Researcher: An isoleucine sits on a strand of the chaperone NapD from Aeromonadaceae, where side chains of an 89-residue minibinder converge.

The target sequence is MTEHEWHVASLVVYCRPEHMQAAMDAITRLEGVEVPVSSDQGKLVVAIEGPSKRGVVDAIDRIALLDGILSTTLIYHEFAELEAGEEQQ

The starting binder is SEGEAEAIARKIEKKEAKGMVKRLIKLGKKSKSPELQKEVEELAEETAARLLAIPGIDLDFFLRFLRVLEQRLTRLIRFKIAVEEAAAQ

A model of the two together, with the target as the first chain:
């Protein structure tokens, strides 16, 4: 069950500087997505968290299609299982 | 010279990335699971290697990104340990 996992990922995104603010605005509207680091040279650190691998991959794909995005480089994508040890009363 | 400054920056980056790896491995040792300890070691080393391999980032961006990576991975590792402890009860 996908709802029993929690995925985390970080990537670097290269963006044309003139598109950077619009891209950051669009990226931060995505559920579970933040931009904790940016530079005026068009480099962004994007952090993604969510309940499924598909959701993380979809977010990365949406980011890659934004206007002015030149590349994305995934640094890590990991998950933790939530199901193990779920307690019943 | 510029080449000397770049060489110094690369040395600092390698030193700081190794520091992150050591701290994450130490955190992973709080787990009673040899499997989780190994998972943490591999994750930390792979993440550092991928960060060091990113072309075209300066020292300031590298250090800011490294800090974000360590914060996010620390949270993930602590969460994995907490799930492990709950399952053991």
């Amino acid at each position: 069950m996908t709802e029993h996992e929690w995925h985390v990922a970080s990537l670097v995104v290269y963006c044309r500087p003139e598109h950077m603010q619009a891209a950051m605005d669009a990226i931060t509207r995505l559920e579970g997505v933040e931009v904790p680091v940016s530079s005026d040279q068009g480099k962004l650190v994007v952090a993604i968290e969510g309940p499924s691998k598909r959701g993380v991959v979809d977010a990365i794909d949406r980011i890659a299609l934004l206007d002015g995005i030149l590349s994305t480089t995934l640094i890590y994508h990991e998950f933790a299982e939530l199901e193990a040890g779920e307690e019943q009363q | 010279s510029e080449g000397e400054a770049e060489a110094i920056a690369r040395k600092i980056e390698k030193k700081e990335a190794k520091g992150m790896v050591k701290r994450l491995i130490k955190l992973g040792k709080k787990s009673k699971s040899p499997e989780l300890q190994k998972e943490v070691e591999e994750l930390a080393e792979e993440t550092a290697a991928r960060l060091l391999a990113i072309p075209g980032i300066d020292l300031d961006f590298f250090l800011r990104f490294l800090r974000v990576l360590e914060q996010r991975l620390t949270r993930l590792i602590r969460f994995k340990i907490a799930v492990e402890e709950a399952a053991a009860q």

Modeller: That is target I75, part of a hydrophobic sheet surface flanked by glutamates. All structures and outcomes here are computed predictions, not measurements. Replacements are always in the binder, and each step is compared with the best design so far.

Researcher: What does R50A do in helix 2?

Modeller: Predicted affinity is about the same, so arginine stays. Alanine gives up a hydrogen bond to the backbone of target I75 but still touches that residue, suggesting the bond is dispensable.

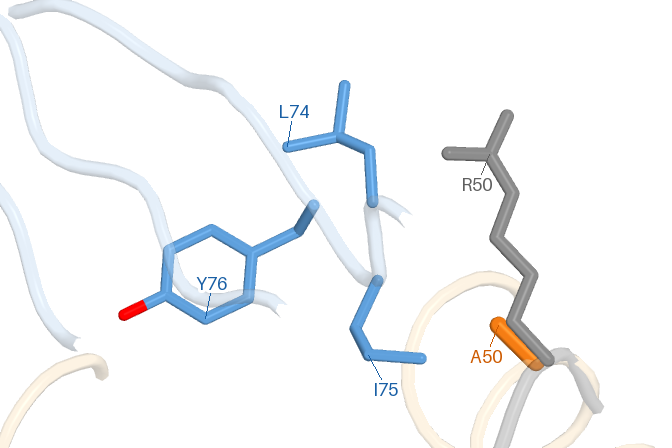
R50A is shown beside target L74, I75 and Y76, with the old side chain gray, the new one orange and target residues blue. Here and below, any dashes link polar atoms that lie close in one sampled model; the discussion ignores those that don't recur across predictions.

Researcher: And R50F?

Modeller: The modelled interaction gets weaker. Phenylalanine also keeps the contact with target I75 without the hydrogen bond. Since alanine tolerates that loss, the cause may be the ring disturbing nearby packing: binder I54 loses target V12.

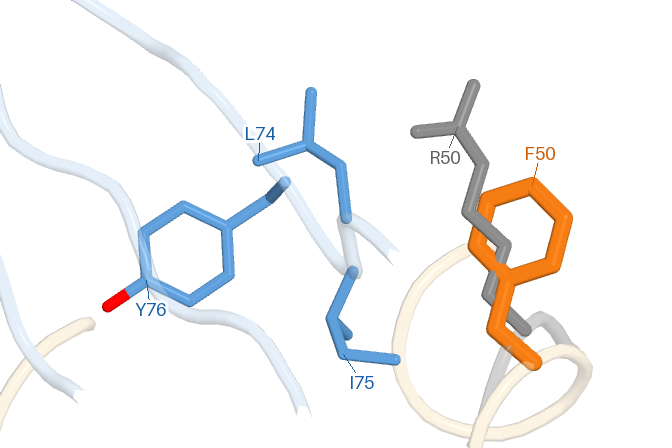
R50F is shown with target L74, I75 and Y76.

Researcher: What about L43H/F65W, in helices 2 and 3?

Modeller: This pair comes out far behind in the prediction. H43 rests against target E78, as leucine does. W65 keeps target V45 and I75, adds V12 and hydrogen-bonds to S10, but binder L69 loses I75. Tryptophan may crowd the sheet, though histidine could share the blame.

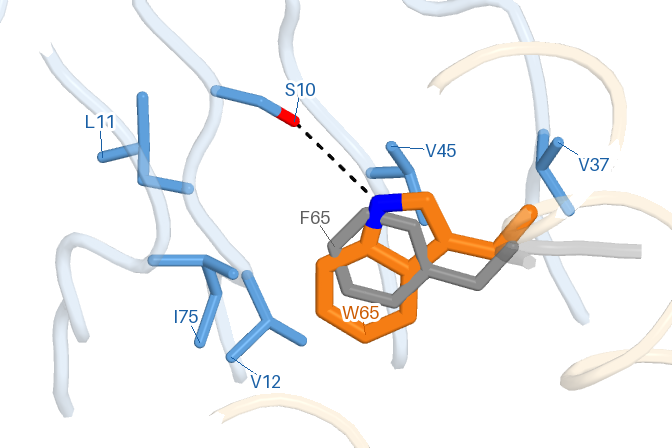
F65W is shown with target S10, V12, V45 and I75.

Researcher: How does G56Q/F65I fare?

Modeller: It is predicted to weaken binding. In the binder loop, Q56 preserves the backbone hydrogen bond to target K43. I65 holds target V45 but no longer reaches I75, while binder I57 loses K43 and binder F61 loses V45. Looser packing is a plausible cause, with neither replacement isolated.

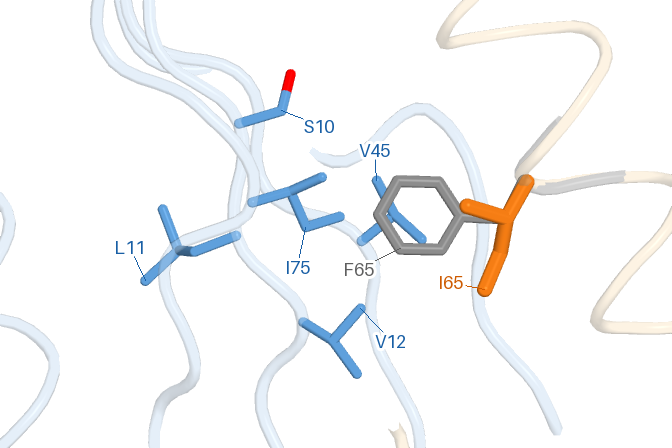
F65I is shown with target V12, V45 and I75.

Researcher: What happens with V83I, late in helix 3?

Modeller: The prediction hardly moves. Valine only grazes target E81 and A84, whereas isoleucine lies against L82, and binder F79 picks up target W6. These peripheral contacts bring no evident benefit.

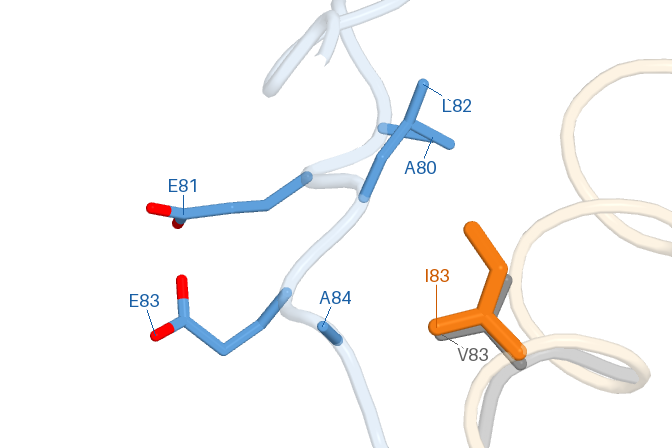
V83I is shown with target E81, L82 and A84.

Researcher: And V68F/R72L, in the middle of that helix?

Modeller: Predicted affinity is much lower. F68 keeps target P36 and adds A47. L72 meets target V8 and Y76, but arginine's salt bridges to E34 and E49 disappear. Removing a positive partner from those acids probably hurts, although the larger ring at 68 may contribute, and binder L43, I54 and L69 also lose contacts.

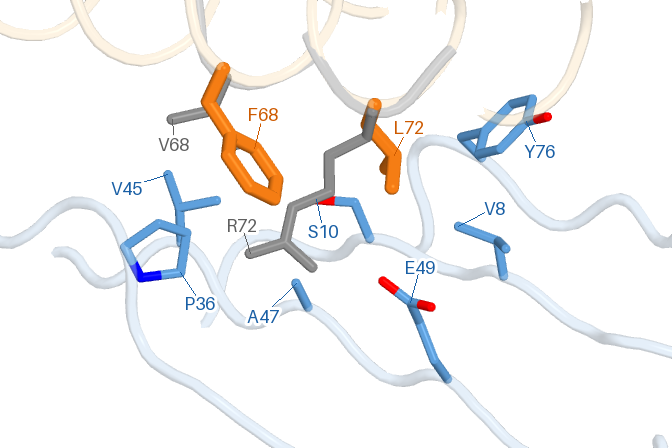
V68F/R72L is shown with target V8, P36, A47, E49 and Y76.

Researcher: What does R72K give?

Modeller: It comes out level in the prediction, and arginine stays. Lysine makes the same salt bridges to target E34 and E49, which suggests that positive charge matters here more than arginine's particular shape.

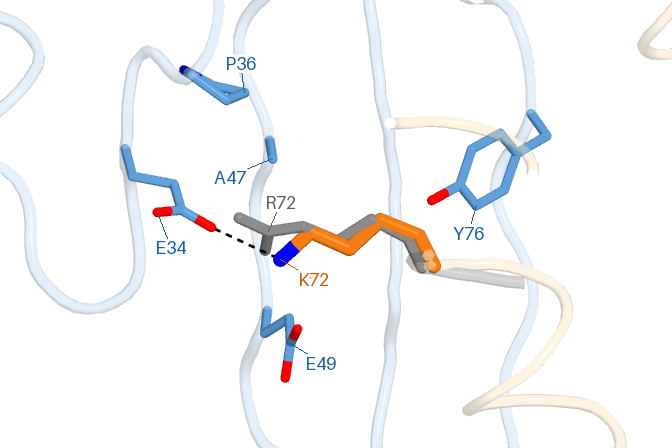
R72K is shown with target E34 and E49.

Researcher: How about I57Q/L76Y, in the loop and helix 3?

Modeller: The modelled interaction is about as strong as before. Q57 largely gives up isoleucine's contact with target K43. Binder Y76 keeps target V8 and E78, and both touches target F79 and hydrogen-bonds to its backbone, while binder K80 loses its own bond there. Gains and losses may cancel.

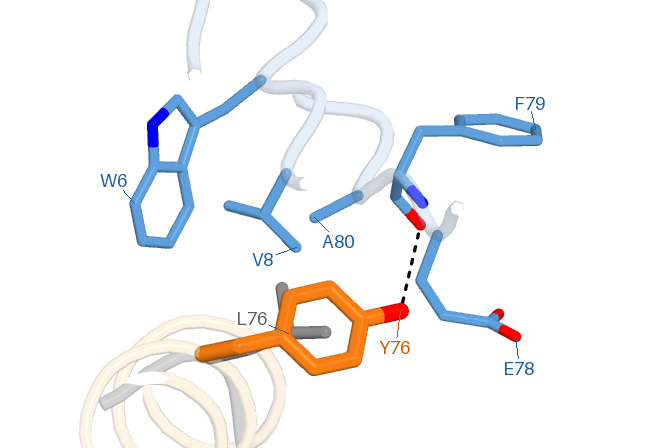
L76Y is shown with target V8, E78 and F79.

Researcher: What comes of E46R/I54V, in helix 2 and the loop?

Modeller: The pair is predicted to strengthen binding, and both replacements are carried forward. E46 has no steady target contact, whereas R46 forms a salt bridge with target E78. V54 keeps target V12 but lets go of I75. Binder F65 also gains V12, and binder R72 gains target A47. Placing a positive charge near E78 is an appealing explanation, but this step cannot divide the credit.

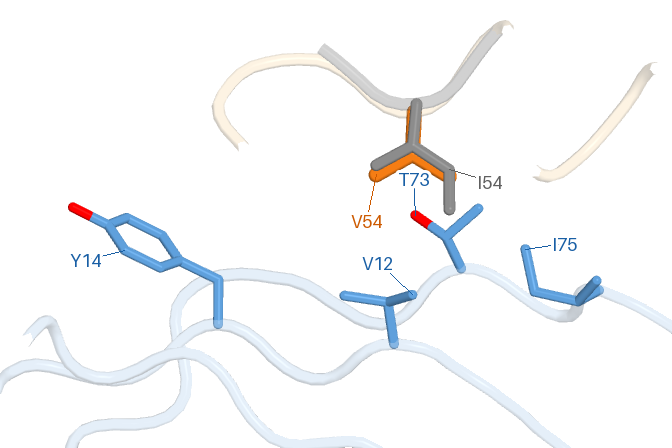
I54V is shown with target V12, Y14, T73 and I75.

Researcher: On that design, what does A86Y do?

Modeller: Predicted affinity is essentially unchanged, so alanine stays. Near the end of helix 3, it only brushes target G85, and tyrosine finds no lasting partner.

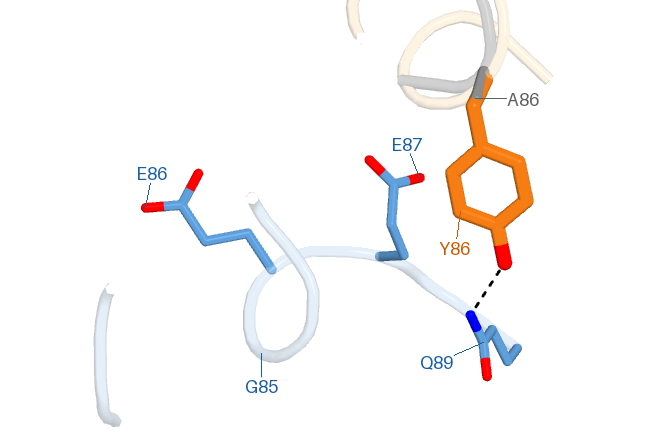
A86Y is shown with target G85, E86, E87 and Q89.

Researcher: And L69V, in helix 3?

Modeller: The modelled interaction gets stronger, making this the best design so far. Valine keeps target Y76 and gives up I75. Meanwhile binder T47 gains target Y76, binder L51 gains I75 and binder L76 gains A80, although R72 leaves target A47. The shorter side chain may let the helices settle more closely onto the sheet.

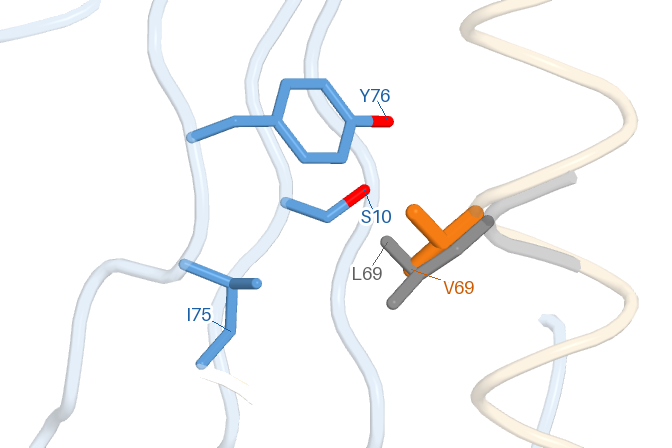
L69V is shown with target S10, I75 and Y76.

Researcher: What about L51F, in helix 2?

Modeller: It falls behind in the prediction. Leucine sits against target I75, but phenylalanine scarcely reaches it. Binder T47 also loses target Y76, and binder V54 loses V12. The rigid ring seems to fit this space poorly and shift its neighbours.

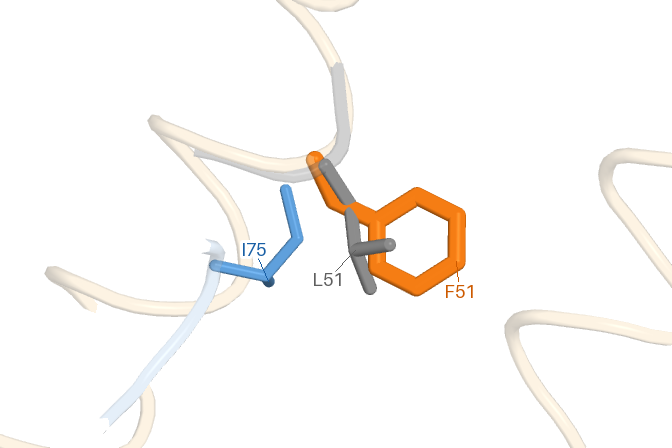
L51F is shown with target I75.

Researcher: How does F65L fare?

Modeller: Predicted affinity is higher, and L65 joins the best design so far. Leucine retains target V12 and V45 while releasing I75, and binder V68 now reaches V45. Binder E39 is no longer close to the like charge of target E78, though T47 loses target Y76. A compact side chain may seat the helix better. Isoleucine is compact too, but it branches nearer the backbone and appears with G56Q on an earlier design, so size alone is no rule.

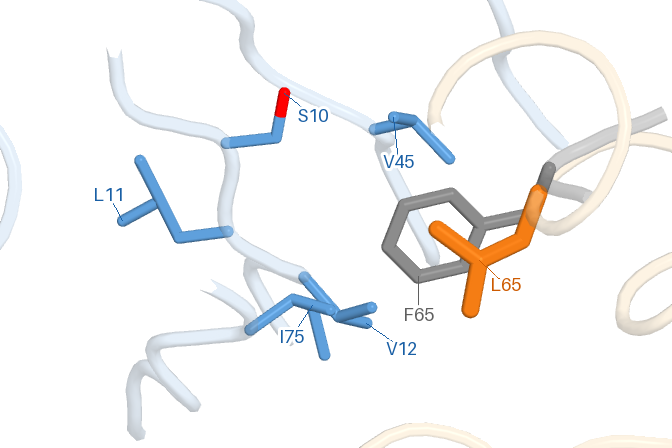
F65L is shown with target V12, V45 and I75.

Researcher: What does L76F change?

Modeller: Very little in predicted binding, so leucine stays. The ring keeps target V8, E78 and A80 and adds F79. However, binder K80 loses its hydrogen bond to that residue's backbone, and binder V83 loses target E83 and A84, perhaps offsetting the gain.

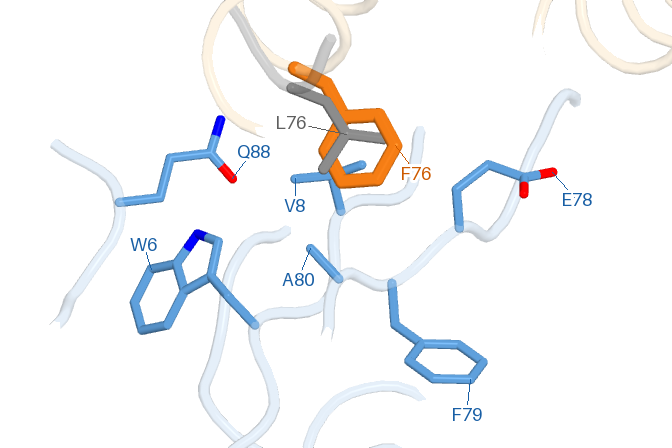
L76F is shown with target V8, E78, F79 and A80.

Researcher: And G56D/L76H?

Modeller: The prediction is a near tie. D56 makes a backbone hydrogen bond to target K43, which glycine now only skims, but binder I57 loses K43. H76 keeps leucine's partners and adds target F79, while binder V83 loses target E83. Again this looks like an exchange of contacts, and neither replacement is kept.

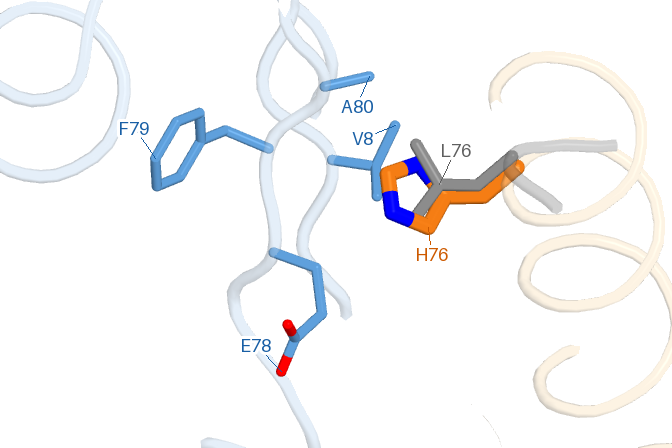
L76H is shown with target V8, E78, F79 and A80.

Researcher: What about G56N alone?

Modeller: Modelled binding holds steady, and glycine stays. Asparagine only grazes target Y14 and K43, adding little to glycine's faint contact.

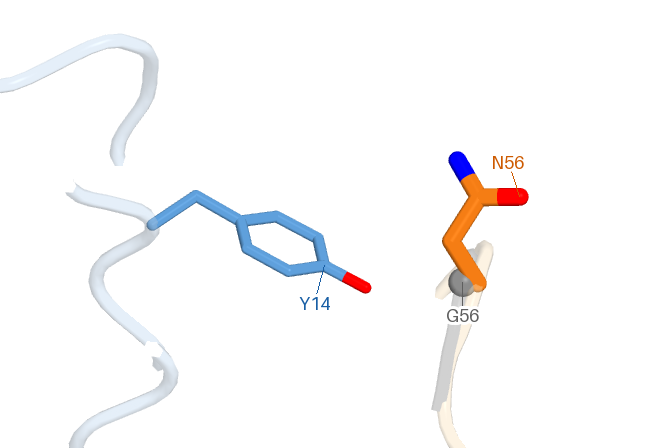
G56N is shown with target Y14.

Researcher: How does Q37R/Q71K do, in helices 2 and 3?

Modeller: It comes out neither ahead nor behind in the prediction. Neither position steadily contacts the target, before or after. Binder R64 loses its hydrogen bond to the backbone of target S38, and binder V83 loses target A84, without apparent cost. Positive charge without a partner seems to offer little.

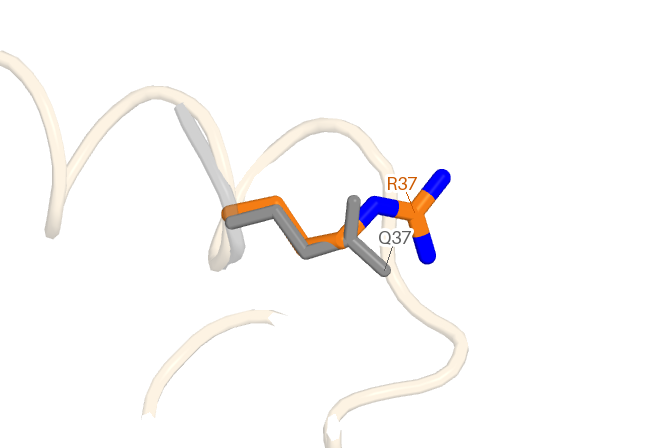
Q37R is shown with no target residue close enough to draw.

Researcher: And E39Y/R50F, both in helix 2?

Modeller: Predicted affinity stays about the same, so neither is kept. Y39 hydrogen-bonds to target E78, where glutamate has no steady contact. F50 touches target I75 as arginine does, and binder R64 loses its bond to target S38. Either Y39 offsets the earlier cost of R50F or this design accommodates the ring; the contacts do not settle which.

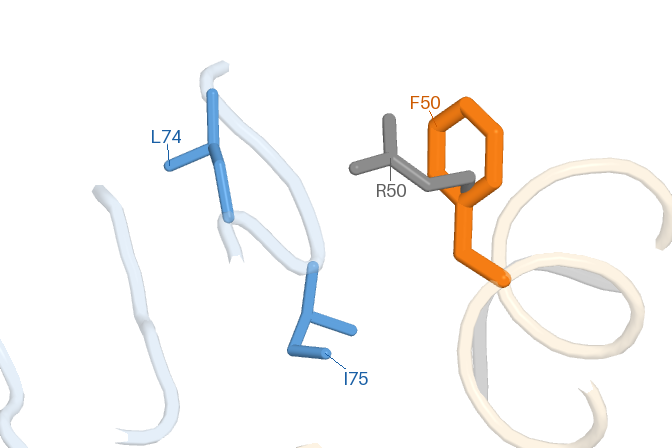
R50F is shown with target L74 and I75.

Researcher: Which design is best overall?

Modeller: The one carrying E46R/I54V/F65L/L69V. It comes out far ahead of the start in the prediction, with a confidently modelled interface.

Its sequence is SEGEAEAIARKIEKKEAKGMVKRLIKLGKKSKSPELQKEVEELAERTAARLLAVPGIDLDFFLRLLRVVEQRLTRLIRFKIAVEEAAAQ

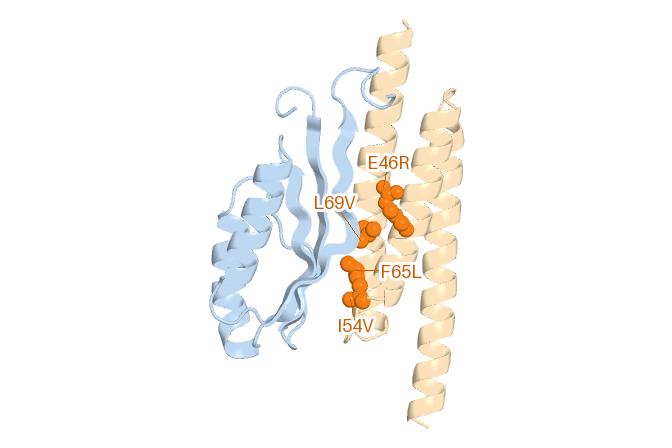
The whole final complex is shown with the target pale blue, the binder pale orange and side chains that differ from the start as orange spheres.

Researcher: What does this target want from a binder?

Modeller: The predictions favor closely fitting hydrophobic side chains over target V12, V45, I75 and Y76. That means leucine at binder 51 and 65 and valine at 69, alongside F61, which spans the sheet but is never varied. Further along, binder L76 covers target V8, E78 and A80, and aromatic replacements show no advantage there.

Around that patch, they favor positive charges with acidic partners: arginine or lysine at binder 72 for target E34 and E49, supported by the unvaried R75, and probably arginine at 46 for target E78, whose predicted benefit is seen only together with I54V.

They argue against phenylalanine at binder 51 and advise caution with it at 50. Tryptophan or isoleucine at 65 and loss of the charge at 72 also look risky, although that evidence comes from paired replacements. Extra bulk or charge at the margins brings little predicted gain.